Client: What is the target, and where is its binding site?

Consultant: It is the ascorbate-specific PTS system EIIA component from Corynebacterium, or possibly one domain of it. The site combines a largely nonpolar helix face with neighboring loops bearing tyrosine and histidine.

Client: Here is the target sequence: MAELALPLHRIVVGSHTEWSHAVRSCLSLLEKDGLITSTYSNAVITSIKSGEGLYMDLGYEVLLAHTRPEQGSLGVGLALTVLDSPVLLNGDQRHPIRQIWGLCALDSHSHQELMANFAKVLMNEAIRQKISQATSATEIHDLISQA

And the starting minibinder: MKLSERNEDAIRAAYKLLINYAEDGDYGGIKFFFDEMKKRGIDIEEVFKIMLSRVDNEEYEELVEKVIEAYEEYLKQ

The predicted pose of the binder on its target:
Amino acid sequence: MAELALPLHRIVVGSHTEWSHAVRSCLSLLEKDGLITSTYSNAVITSIKSGEGLYMDLGYEVLLAHTRPEQGSLGVGLALTVLDSPVLLNGDQRHPIRQIWGLCALDSHSHQELMANFAKVLMNEAIRQKISQATSATEIHDLISQA
Amino acid sequence: MKLSERNEDAIRAAYKLLINYAEDGDYGGIKFFFDEMKKRGIDIEEVFKIMLSRVDNEEYEELVEKVIEAYEEYLKQ
Repeated sequence: MAELALPLHRIVVGSHTEWSHAVRSCLSLLEKDGLITSTYSNAVITSIKSGEGLYMDLGYEVLLAHTRPEQGSLGVGLALTVLDSPVLLNGDQRHPIRQIWGLCALDSHSHQELMANFAKVLMNEAIRQKISQATSATEIHDLISQA
Repeated sequence: MKLSERNEDAIRAAYKLLINYAEDGDYGGIKFFFDEMKKRGIDIEEVFKIMLSRVDNEEYEELVEKVIEAYEEYLKQ
């Protein structure tokens, strides 16, 4: 499998009770590495609040938190926050989220490849379930590296 | 029957990603992903049936139409 751009320091296992704080926390991992601006993070969260961004809920309690590169992407990469219990987008029980994947890309080519590589993980139920059950970032990083 | 259940999970993941490409305005990505779906044995037309069955608002309908238009162009190649 082509290597995902997801280093250990951008993987966090944590707890949040409010969905927007959880999403912000995950995207802050990309912000800290200079890969997105806070405008990018605000755009993602605002989109979900309005309902326009609910397409980012992929099912399986997985959120792909991203927006168009021109809204503030500065690089290419992924971040992952795994929650020990799900949060509800907009407080809505139809949208439980346990895995928050932050994604950014610079152009259509890198965006296409990054999403296609992410699709390999999404389509693998065994890996998805192991990630949700993991208790450390190292465990998750090893699972993804072996995929 | 068992194969149908496994294909359903892959089909669901595929349509969700196609919608994300469309919302991002990445129409080259949609066509690129049709190649990926074919490589994995995902029935593209069955994905469209599911996408159409889930249309429940104007914004989602527009995204589905963009994906279908991209597929029509893809078939010409």

How should I read your answers?

Consultant: The structures are models, so every effect on binding is a prediction, not a measurement.

Client: Take R12A. The binder's Arg12 lies against the target's Tyr60.

Consultant: Predicted affinity decreases, and no reliable pose emerges. Alanine is probably too short to cover the ring as arginine does.

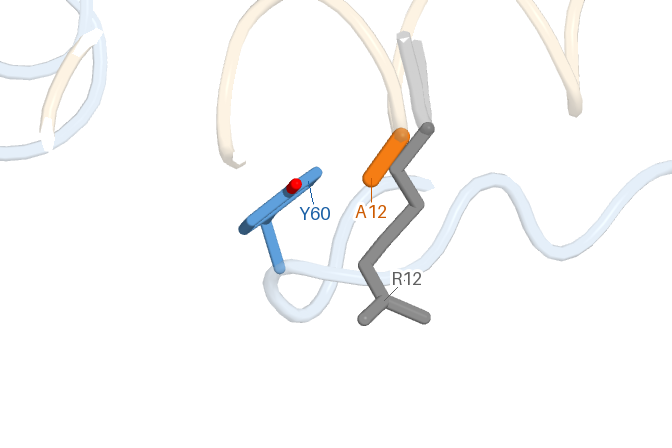
R12A near target Tyr60, with the old side chain gray, the new one orange and target residues blue. Each close-up shows one of several predicted models, with close polar atoms joined by dashes; the text goes by what most predictions agree on, which may be fewer bonds.

Client: What about I19V with D26P? Ile19 grazes the target's Tyr55, while Asp26 hydrogen-bonds to its His111 and Gln112.

Consultant: This is a far poorer predicted binder, with uncertain placement. Proline cannot supply those side-chain hydrogen bonds and may distort the loop, though valine could contribute too.

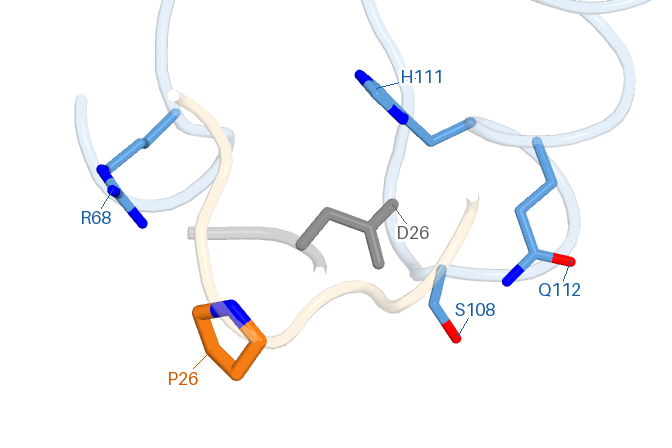
D26P near target His111 and Gln112.

Client: And D9S with G28D? Asp9 makes a backbone hydrogen bond with target Tyr60 and sits near the like-charged Glu125. Gly28 brushes target Gln112.

Consultant: Predicted affinity is essentially unchanged, so the starting design remains the current lead. Ser9 meets target Tyr60 and hydrogen-bonds to Arg128, while Asp28 only skims Gln112. The edits could be neutral or offset each other.

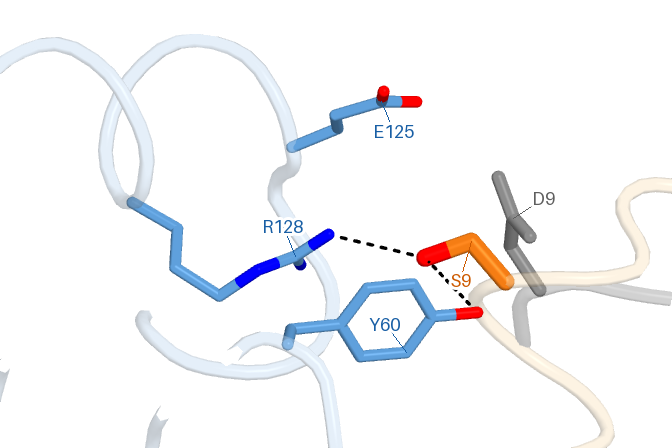
D9S near target Tyr60, Glu125 and Arg128.

Client: What does Y21A do? Tyr21 rests on the target's His111 and Met115.

Consultant: Predicted affinity decreases sharply, and the pose is uncertain. Removing the ring likely leaves a hollow against the target helix.

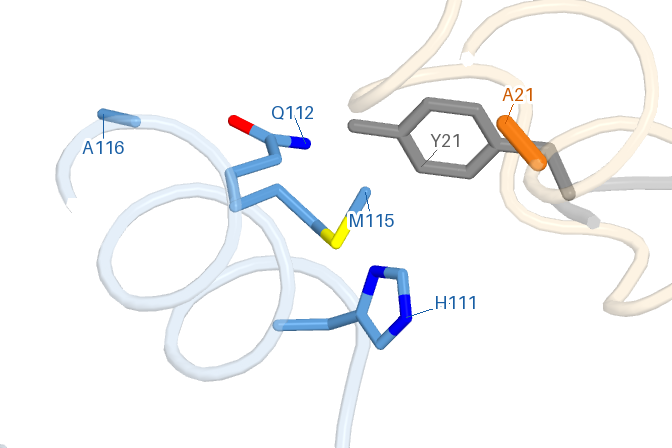
Y21A near target His111 and Met115.

Client: Consider L17A with E23N. Leu17 nestles against target Phe118, Ala119 and Leu122. Glu23 touches target Tyr55 and makes a backbone hydrogen bond with Arg68.

Consultant: The variant is far inferior by the score and has no dependable pose. Lost hydrophobic contact at position 17 is a plausible cause, but the edits are not separated.

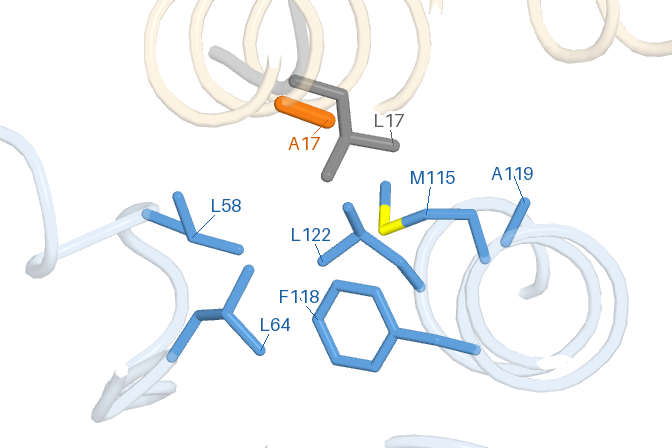
L17A near target Phe118, Ala119 and Leu122.

Client: How about D26N with G28A? Asp26 bonds to target His111 and Gln112, and Gly28 just reaches Gln112.

Consultant: It is a poorer predicted binder, with doubtful placement. Asparagine keeps aspartate's shape but not its charge, which may matter beside histidine. Ala28 could also be responsible.

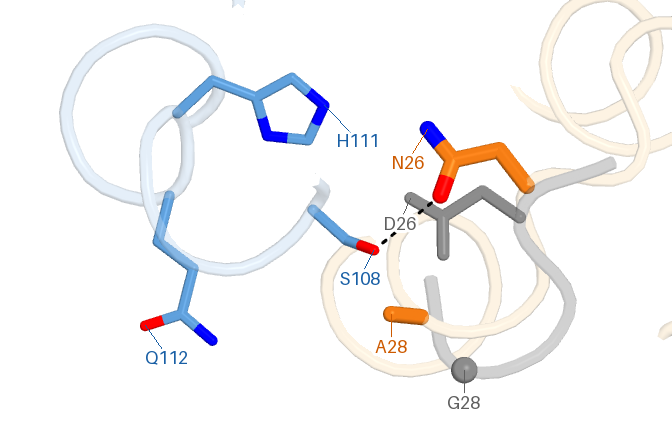
D26N and G28A near target His111 and Gln112.

Client: What of F32T with D35N? Phe32 lies on target Gln112 and Ala116, and Asp35 has no lasting target contact.

Consultant: Predicted affinity increases greatly, making this the current lead. Thr32 only grazes target Gln112, and Asn35 stays clear. Binder Ala10 and Ala13 gain contact with target Tyr60, and Lys16 with Tyr55. Binder Asp9 leaves the repulsive Glu125, although Ala13 loses Leu122 and Tyr21 loses His111. Removing the bulky ring may let the binder settle differently, but neither edit earns the credit alone.

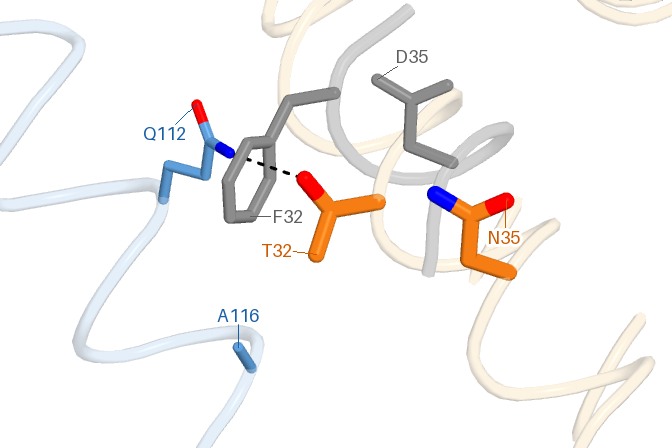
F32T and D35N, with target Gln112 and Ala116.

Client: Now L17V with I19V. Leu17 contacts target Leu58, Phe118, Ala119 and Leu122, while Ile19 skims Tyr55.

Consultant: This is inferior to the current lead by the score. Val17 only brushes target Leu58, Met115 and Leu122, and Val19 still skims Tyr55. Binder Glu23 loses a salt bridge to target Arg68. Like alanine, valine seems too short for the hydrophobic patch.

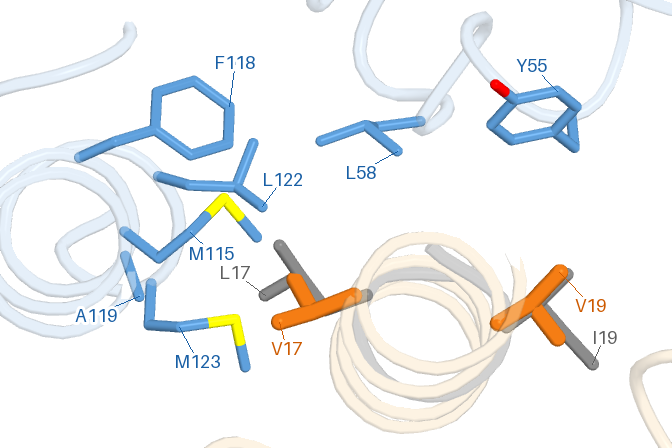
L17V and I19V, with target Tyr55, Leu58, Phe118 and Leu122.

Client: And Y21M with I42M? Tyr21 leans on target Met115, and Ile42 lightly touches target Met123.

Consultant: A large decrease in predicted affinity follows, with no trustworthy pose. Flexible methionine may be a poor substitute for the ring, consistent with Y21A, though I42M clouds the comparison.

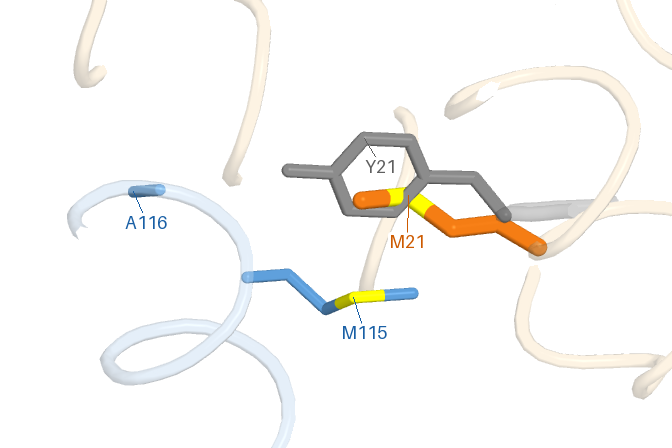
Y21M near target Met115 and Ala116.

Client: What happens with D9L and E59V? Asp9 lies against target Tyr60, and the binder's Glu59 grazes target Gly51.

Consultant: The result is a much poorer predicted binder. Leu9 keeps the Tyr60 contact and makes a backbone hydrogen bond there, while Val59 has no persistent contact. These contacts do not explain the drop.

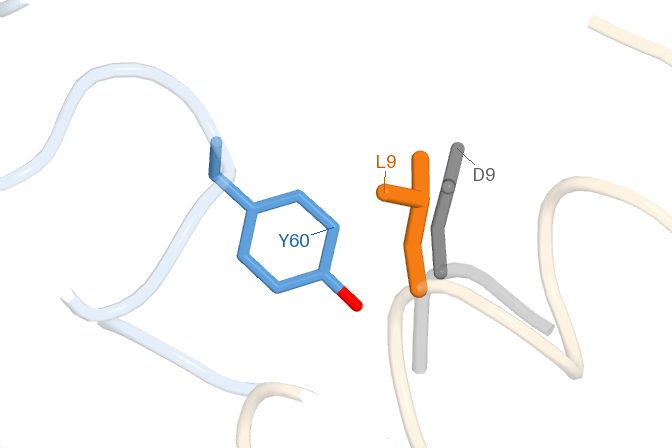
D9L beside target Tyr60.

Client: How does G28D with E58D fare? Gly28 brushes target Gln112, and the binder's Glu58 has no stable target contact.

Consultant: It is superior by the score and becomes the current lead. Both new aspartates contact the target as little as their predecessors, but the binder's own Tyr60 gains a hydrogen bond to the backbone of target Tyr55. That may help, though which edit causes it is unclear.

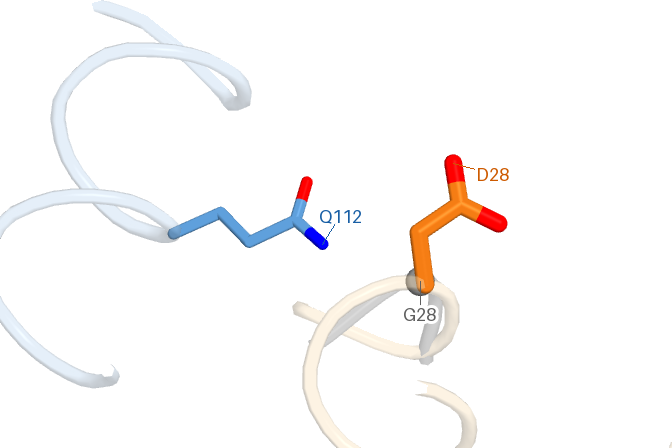
G28D beside target Gln112.

Client: What about E36L? Glu36 just reaches the target's Lys120.

Consultant: Predicted affinity increases, and the edit joins the current lead. Leu36 settles against target Ala119 and Lys120, probably because leucine suits alanine's methyl and lysine's hydrocarbon stem. This apparently outweighs binder Glu23 losing its backbone hydrogen bond with target Arg68, and Arg40 losing Met123.

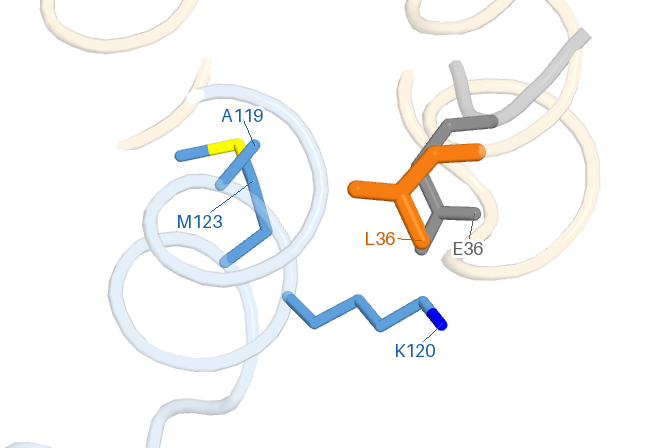
E36L near target Ala119, Lys120 and Met123.

Client: Take G29L with R40Y. Gly29 skims target Gln112, and Arg40 rests on target Asn124.

Consultant: By the score, this is far inferior. Leu29 reaches target Gln112, Met115 and Ala116, and Tyr40 meets Met123. Binder Asn20 gains target His66, but Phe33 loses Met123. The added bulk may displace existing contacts.

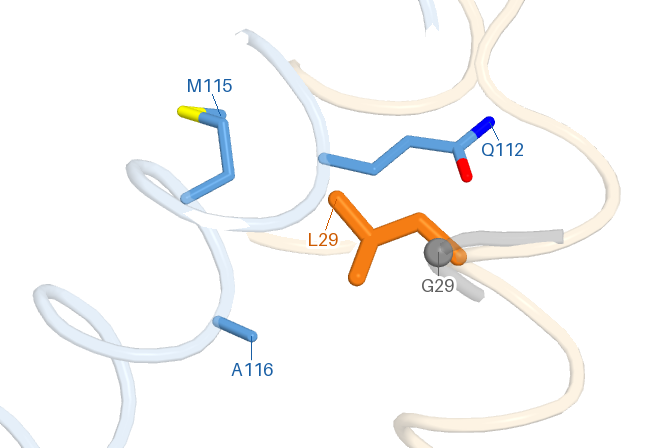
G29L near target Gln112, Met115 and Ala116.

Client: And D9S alone? Asp9 now touches target Tyr60 and makes a backbone hydrogen bond with it.

Consultant: Predicted affinity decreases steeply, and the pose is unreliable. Serine was tolerated alongside G28D in the starting design, so its effect seems to depend on context. Perhaps it once relieved repulsion from target Glu125, a benefit no longer available.

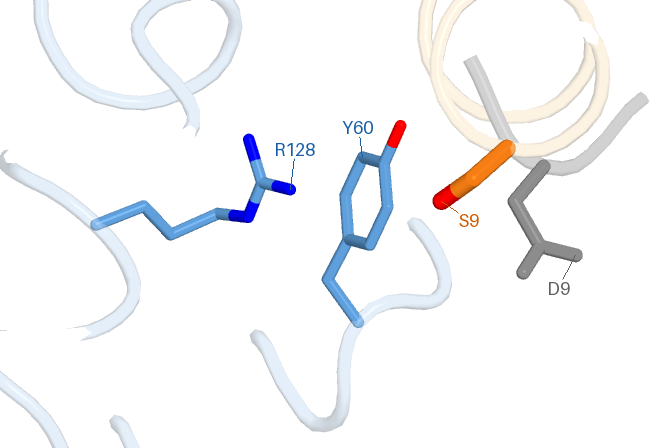
D9S near target Tyr60 and Arg128, with the variant laid onto the earlier design's pose.

Client: What of A14L with K16R? Ala14 grazes target Met123. Lys16 lies along target Tyr55 and Leu58 and hydrogen-bonds to the Asp57 backbone.

Consultant: That makes a far poorer predicted binder. Leu14 presses on target Met123, while Arg16 keeps only Leu58. Binder Asn20 gains target His66, but Phe33 loses Met123, and Leu36 loses Ala119 and Lys120. Crowding by Leu14 or the lost lysine hydrogen bond could be responsible.

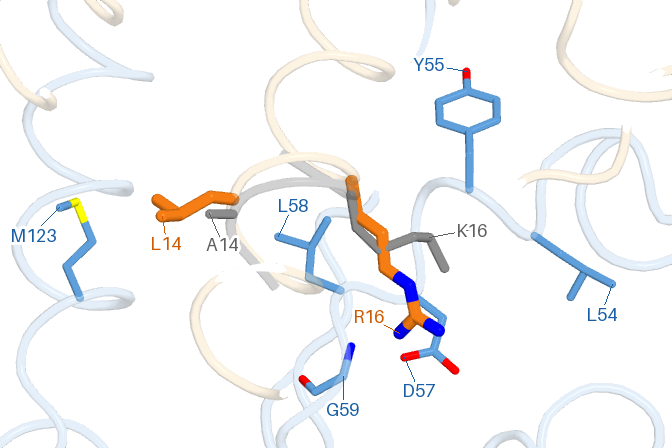
K16R and A14L, with target Tyr55, Asp57, Leu58 and Met123.

Client: How about A13I with E23Y? Ala13 touches target Tyr60, and Glu23 touches target Tyr55.

Consultant: Predicted affinity decreases. Ile13 contacts target Tyr60 and Arg128, while Tyr23 keeps Tyr55 and adds a backbone hydrogen bond with Arg68. Binder Asp9 gains contacts with target Tyr60 and Arg128 but nears Glu125 again. Binder Ala10, Lys16 and Asp24 lose contacts with target Tyr60, Tyr55 and His66, respectively. The larger side chains may shift the first helix.

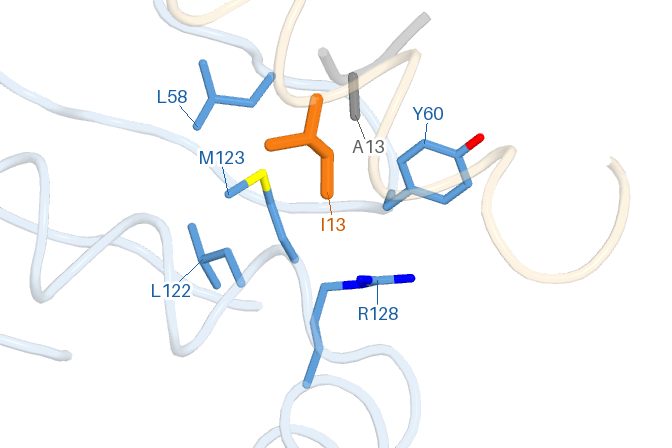
A13I near target Tyr60, Leu122 and Arg128.

Client: Which design is best overall?

Consultant: The one carrying G28D, F32T, D35N, E36L and E58D. It is a far better predicted binder than the start, with a confidently modeled interface.

Its sequence is: MKLSERNEDAIRAAYKLLINYAEDGDYDGIKTFFNLMKKRGIDIEEVFKIMLSRVDNDEYEELVEKVIEAYEEYLKQ

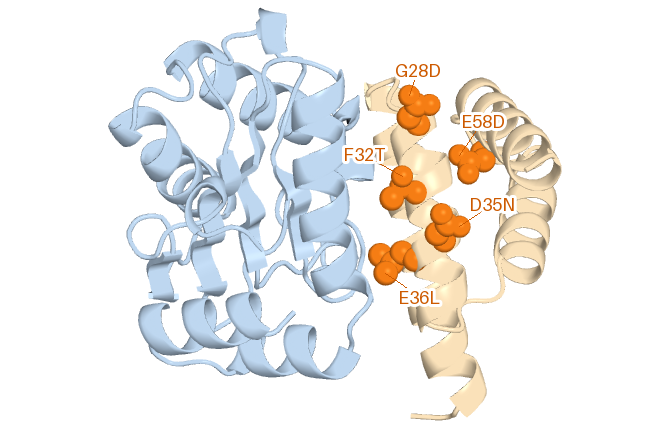
The final complex, with the target pale blue, the binder pale orange and side chains that differ from the start as orange spheres.

Client: So what does this target want from a binder?

Consultant: The predictions favor hydrophobic cover for the target helix: binder Leu17 against Phe118, Ala119 and Leu122, aromatic Tyr21 against Met115, and Leu36 against Ala119 and Lys120. Binder Phe33 and Ile42 cover target Met123.

Around that patch, they favor polar partners. Binder Asp24 hydrogen-bonds to target His66 and His111, Asp26 to His111, and the small Thr32 to Gln112. Binder Lys16 and Asn20 bond to the target backbone at Asp57 and Tyr55. Near target Tyr60, they favor keeping binder Asp9, away from Glu125, and a long side chain at position 12.

They discourage shrinking binder positions 17 or 21, replacing Asp26, and adding bulk at 13, 14, 23, 29 or 40. Apart from Y21A, those warnings rest on paired edits, so the blame on any one position is tentative.